The target is the bacterial sulfur carrier protein ThiS: MISLTVNGRNLQFDEELSGSQLLEKLDRNAKTLVIEHNGKIIPVAEFLESMVRDGDELELVTLVGGG

The starting antibody Fv, numbered sequentially along each chain, was: VH: EVQLVESGGGLVQPGGSLRLSCAASGFTISDYAMSWVRQAPGKGLEWVASIFPQLDLTDYADSVKGRFTISADTSKNTAYLQMNSLRAEDTAVYYCARGHRLLLIYPLWGQGTLVTVSS VL: DIQMTQSPSSLSASVGDRVTITCRASQDIGYDLAWYQQKPGKAPKLLIYSASTLQSGVPSRFSGSGSGTDFTLTISSLQPEDFATYYCQQFYGGTATFGQGTKVEIK

All structures and binding effects described here were inferred by computation, not observed.

In the first step, heavy-chain His100 to Glu with Leu103 to Arg gave a far weaker predicted binder than the starting design, which remained the baseline. His100 had hydrogen-bonded to target Glu59, and Leu103 had rested against target Asn7 and Glu59. The mutant could not be placed reliably. Repulsion between glutamates was plausible, but neither mutation was isolated.

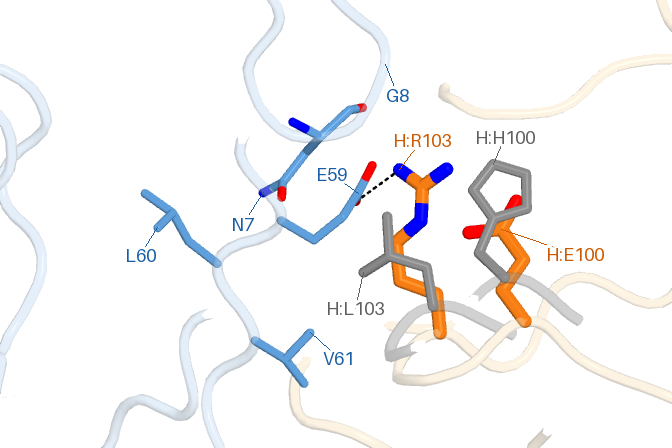
Heavy-chain His100 to Glu and Leu103 to Arg near target Asn7 and Glu59, with old side chains gray, new ones orange and target residues blue. These views use one predicted model apiece and draw its polar contacts as dashes; the text counts only contacts that most of the models share.

Light-chain Gly93 to Ile was a predicted improvement and became the baseline. Glycine had only grazed target residues 61 to 64, whereas isoleucine lay against Thr62 and Val64, probably filling unused space. Light-chain Asp32, Ser52 and Tyr92 also gained contacts with target Asn7, Arg9 and Arg28, respectively.

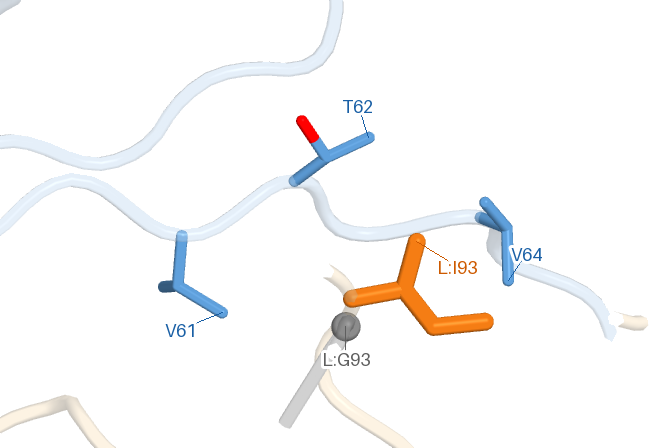
Light-chain Gly93 to Ile beside target Val61, Thr62 and Val64.

With heavy-chain His100 to Arg, binding was expected to stay about flat, and the baseline stood. Arginine leaned against target Glu59 without a salt bridge, replacing histidine's hydrogen bond. Light-chain Ser52 lost its bond to target Arg9.

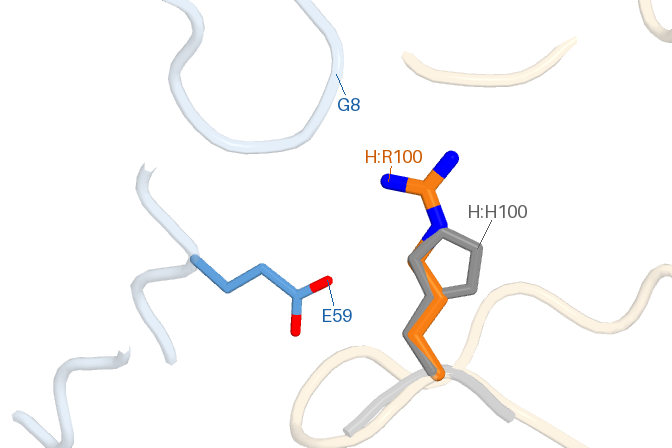
Heavy-chain His100 to Arg near target Gly8 and Glu59.

The binder bearing light-chain Tyr31 to Lys greatly underperformed the baseline in prediction. Both side chains lay against target Arg9, but lysine substituted a flexible, like-charged chain for an aromatic face, a likely handicap. Heavy-chain Leu102 also lost contact with target Ile41, although Leu103 gained a backbone hydrogen bond to target Glu59.

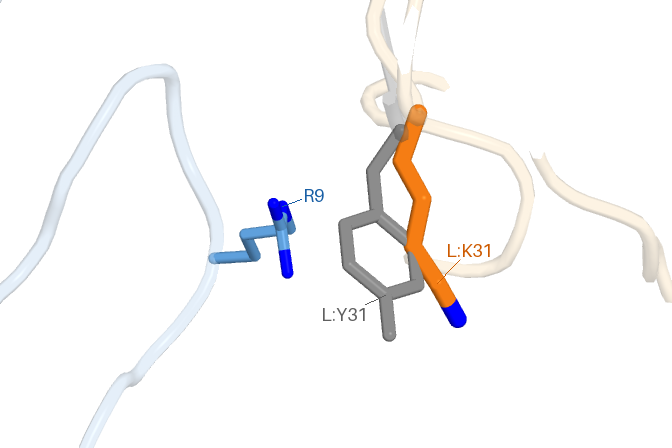
Light-chain Tyr31 to Lys beside target Arg9.

According to the model, heavy-chain Leu102 to Phe with light-chain Tyr49 to Asp sharply diminished binding, and the pair was discarded. Leu102, in CDR-H3, had nestled among target Val34, Ile35, Glu36, Ile41, Glu59 and Val61, while framework Tyr49 only skimmed target Gly8. No dependable complex emerged. Phenylalanine may have been too bulky, though the new aspartate could also have been responsible.

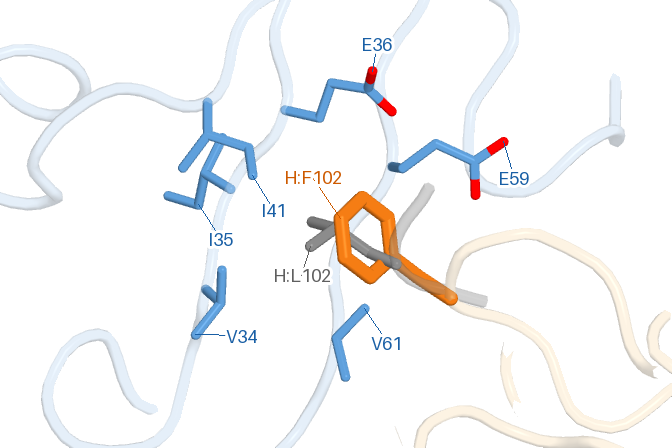
Heavy-chain Leu102 to Phe among target Val34, Ile35, Glu36, Ile41, Glu59 and Val61.

The predicted outcome for heavy-chain Leu102 to Ser with light-chain Asp32 to Gly and Tyr92 to Asn was a large loss against the baseline. Asp32 had hydrogen-bonded to target Asn7 and formed a salt bridge with Arg28. Tyr92 had bonded to target Arg28 and the Thr62 backbone. Trimming these side chains along with the hydrophobic Leu102 left the binding orientation uncertain, and the blame could not be divided.

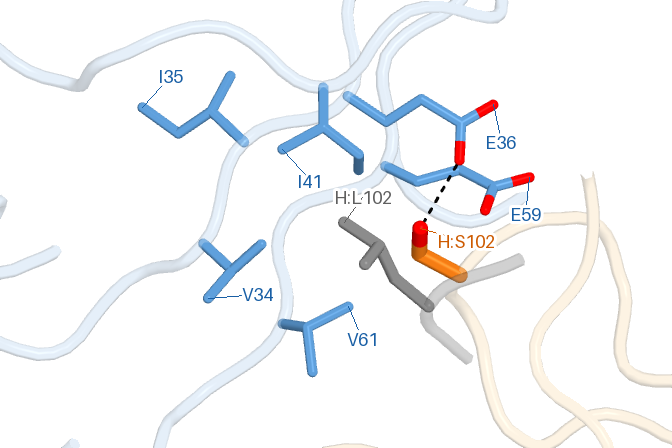
Heavy-chain Leu102 to Ser facing target Val34, Ile41, Glu59 and Val61.

Heavy-chain Arg101 to Gly gave a weaker predicted binder, so arginine stayed. Its salt bridge to target Glu36 vanished, as did the His100 bond to target Glu59 and the Leu102 contacts with Glu59 and Val61. Arginine thus appeared both to complement an acidic residue and to steady its loop.

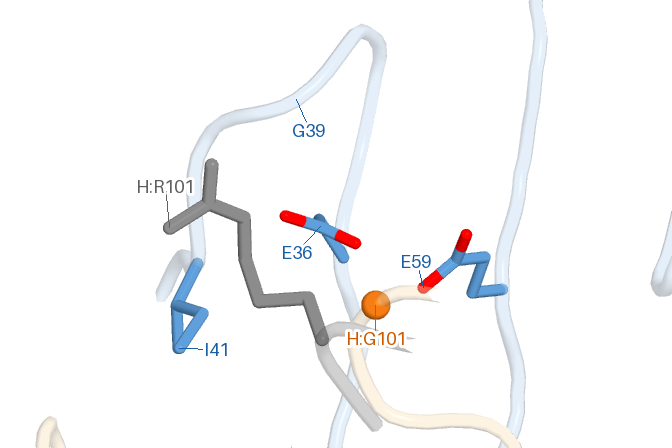
Heavy-chain Arg101 to Gly near target Glu36, Ile41 and Glu59.

Light-chain Tyr31 to Trp was a computed improvement and became the baseline. Tyrosine had rested on target Arg9 alone. Tryptophan extended across Val6, Arg9 and Leu11 and hydrogen-bonded to the backbone of Val6 and Asn7. A broad ring carrying its own hydrogen-bond donor seemed well suited to this mixed surface.

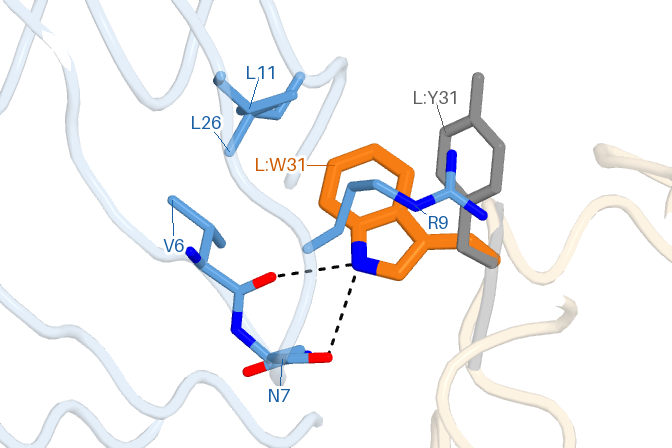
Light-chain Tyr31 to Trp against target Val6, Asn7, Arg9 and Leu11.

When heavy-chain His100 to Arg and Leu102 to Ile were combined with light-chain Tyr92 to Arg, predicted binding rose, and all three entered the baseline. Arg100 now formed a salt bridge with target Glu59. Ile102 kept leucine's neighbors but not its backbone bond to Glu59. Arg92 retained the backbone pairing with target Thr62 and lay against Arg28, despite their like charges and the loss of tyrosine's hydrogen bonds there. No single mutation could be credited, particularly as Arg100 alone had made little difference.

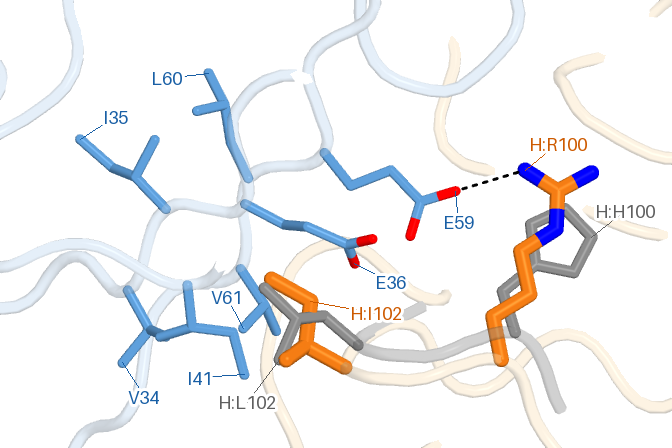
Heavy-chain Leu102 to Ile and His100 to Arg near target Val34, Ile41, Glu59 and Val61.

The binder bearing light-chain Ser50 to Ile fell far below the baseline in prediction. Serine had hydrogen-bonded to the target Asn7 backbone beside Gly8. Isoleucine lost that bond, although it touched Asn7, Gly8 and Arg9 and bonded to Arg9 through its backbone. Heavy-chain Ile102 lost contact with target Glu36, and light-chain Asp32 no longer fitted snugly against Asn7, suggesting that the extra bulk disturbed the fit.

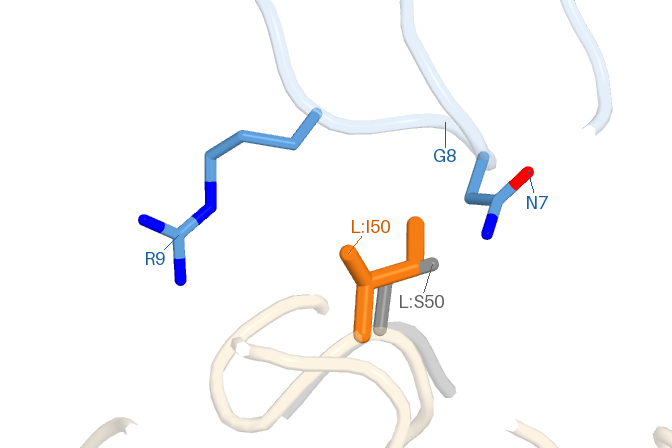
Light-chain Ser50 to Ile beside target Asn7, Gly8 and Arg9.

The model indicated that heavy-chain Ile105 to Arg with light-chain Thr53 to Ser enhanced binding, and both joined the baseline. Ile105 had made no lasting contact, whereas arginine reached the target Asn7 backbone with a hydrogen bond. Heavy-chain Arg100 also settled against target Glu59. Ser53, like threonine, merely brushed target Gly8. The new bond was a plausible explanation, but the mutations were not separated.

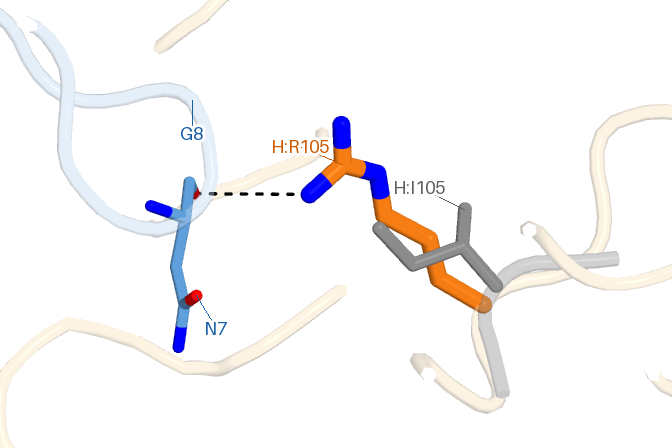
Heavy-chain Ile105 to Arg near target Asn7 and Gly8.

For heavy-chain Arg100 to Asn with light-chain Trp31 to Asp and Phe91 to Ser, the computed outcome was a large loss, leaving the baseline unchanged. Asn100 reduced the salt bridge with target Glu59 to a hydrogen bond. Asp31 gained a salt bridge with target Arg9 but abandoned Val6 and Leu11. Position 91 remained marginal, while heavy-chain Leu103 lost contact with target Val61. The new charge pairing evidently did not offset the combined losses.

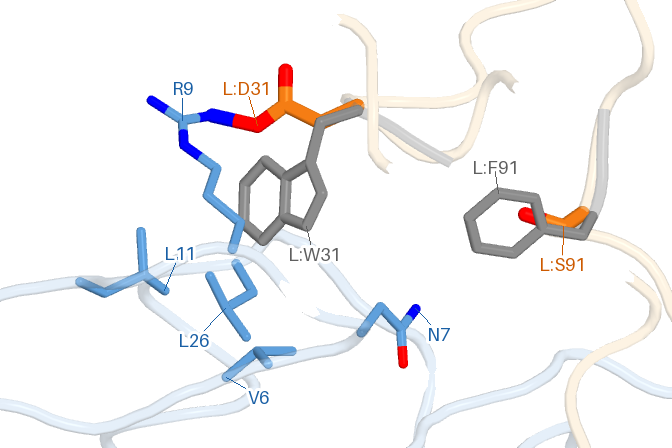
Light-chain Trp31 to Asp and Phe91 to Ser near target Val6, Asn7, Arg9 and Leu11.

Heavy-chain Leu103 to Arg with light-chain Arg92 to His gave a much weaker predicted binder and was dropped. Arg103 kept leucine's contacts and added a salt bridge to target Glu59 and a bond to the Leu60 backbone. His92, however, lost the backbone pairing with target Thr62 and scarcely reached Arg28, and light-chain Asp32 let go of target Asn7. These losses may have outweighed the gains, or arginine may have fitted poorly at 103.

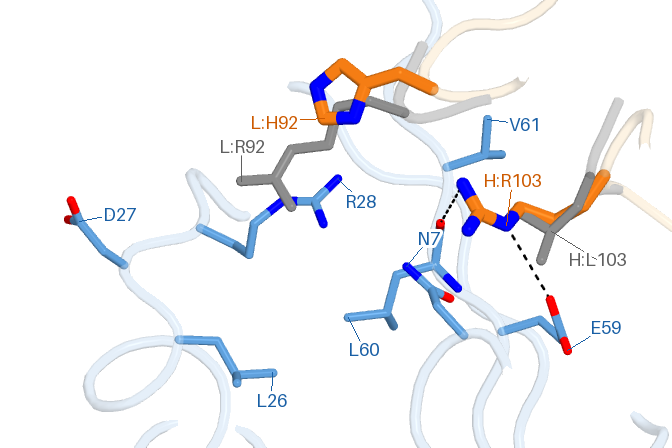
Heavy-chain Leu103 to Arg and light-chain Arg92 to His near target Asn7, Arg28, Glu59 and Leu60.

Light-chain Arg92 to Trp brought no clear predicted change from the baseline, and arginine was kept. Tryptophan preserved the contact with target Arg28 and the backbone pairing with Thr62. Removing the like charge brought no evident benefit, suggesting that these shared contacts mattered more.

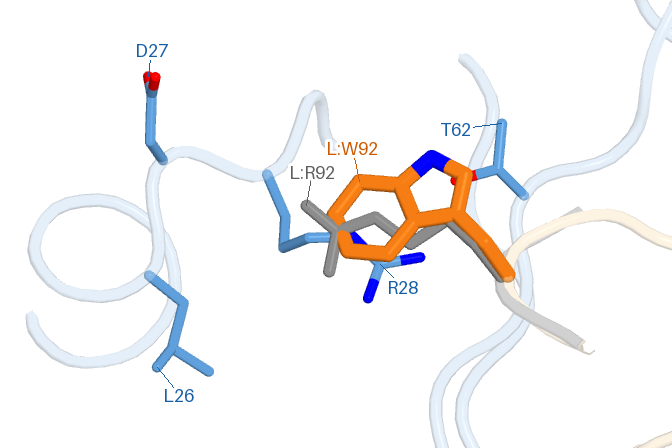
Light-chain Arg92 to Trp beside target Arg28 and Thr62.

With heavy-chain Ile102 to Val, binding was expected to remain about level, and the baseline stood. Valine gave up target Val34, Ile35 and Glu36 but held Ile41, Glu59 and Val61, while heavy-chain Gln54 gained contact with Ile41. The site apparently tolerated a somewhat smaller aliphatic group.

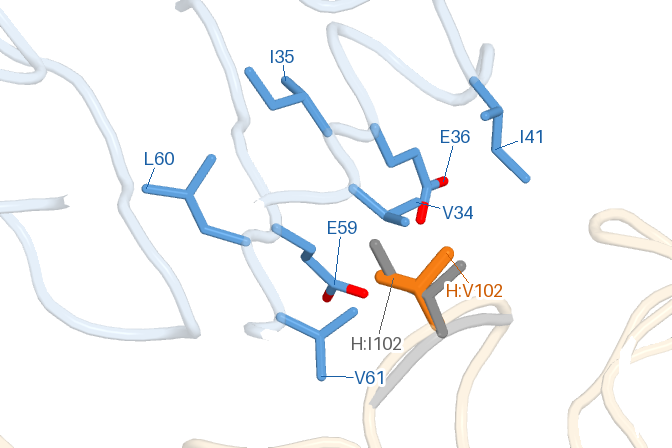
Heavy-chain Ile102 to Val among target Val34, Ile41, Glu59 and Val61.

The best design, predicted to bind far better than the start through a confidently modelled interface, carried heavy-chain Arg100, Ile102 and Arg105 with light-chain Trp31, Ser53, Arg92 and Ile93: VH: EVQLVESGGGLVQPGGSLRLSCAASGFTISDYAMSWVRQAPGKGLEWVASIFPQLDLTDYADSVKGRFTISADTSKNTAYLQMNSLRAEDTAVYYCARGRRILLRYPLWGQGTLVTVSS VL: DIQMTQSPSSLSASVGDRVTITCRASQDIGWDLAWYQQKPGKAPKLLIYSASSLQSGVPSRFSGSGSGTDFTLTISSLQPEDFATYYCQQFRIGTATFGQGTKVEIK

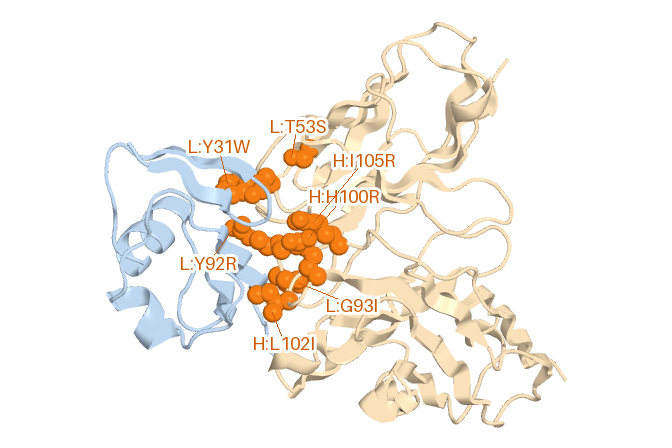
The final complex, with the target pale blue, the binder pale orange and side chains differing from the start as orange spheres.

Overall, the predictions favored an aliphatic residue at heavy-chain 102, against target Ile41 and Val61, flanked by Arg101 pairing with target Glu36 and Leu103 resting on Asn7, Glu59 and Val61. Histidine or arginine served at heavy-chain 100, opposite target Glu59. On the light chain, they favored tryptophan at 31 across target Val6, Arg9 and Leu11, isoleucine at 93 against Thr62, and a large residue at 92 that preserved the backbone pairing with Thr62. Target Asn7 was held by polar partners: light-chain Asp32 and Ser50 and heavy-chain Arg105.

The predictions disfavored lysine at light-chain 31, isoleucine at light-chain 50 and glycine at heavy-chain 101. Glutamate at heavy-chain 100, phenylalanine or serine at 102, arginine at 103 and aspartate at light-chain 31 were also suspect, though each fared badly only in combination. New salt bridges did not rescue designs that gave up established packing and hydrogen bonds.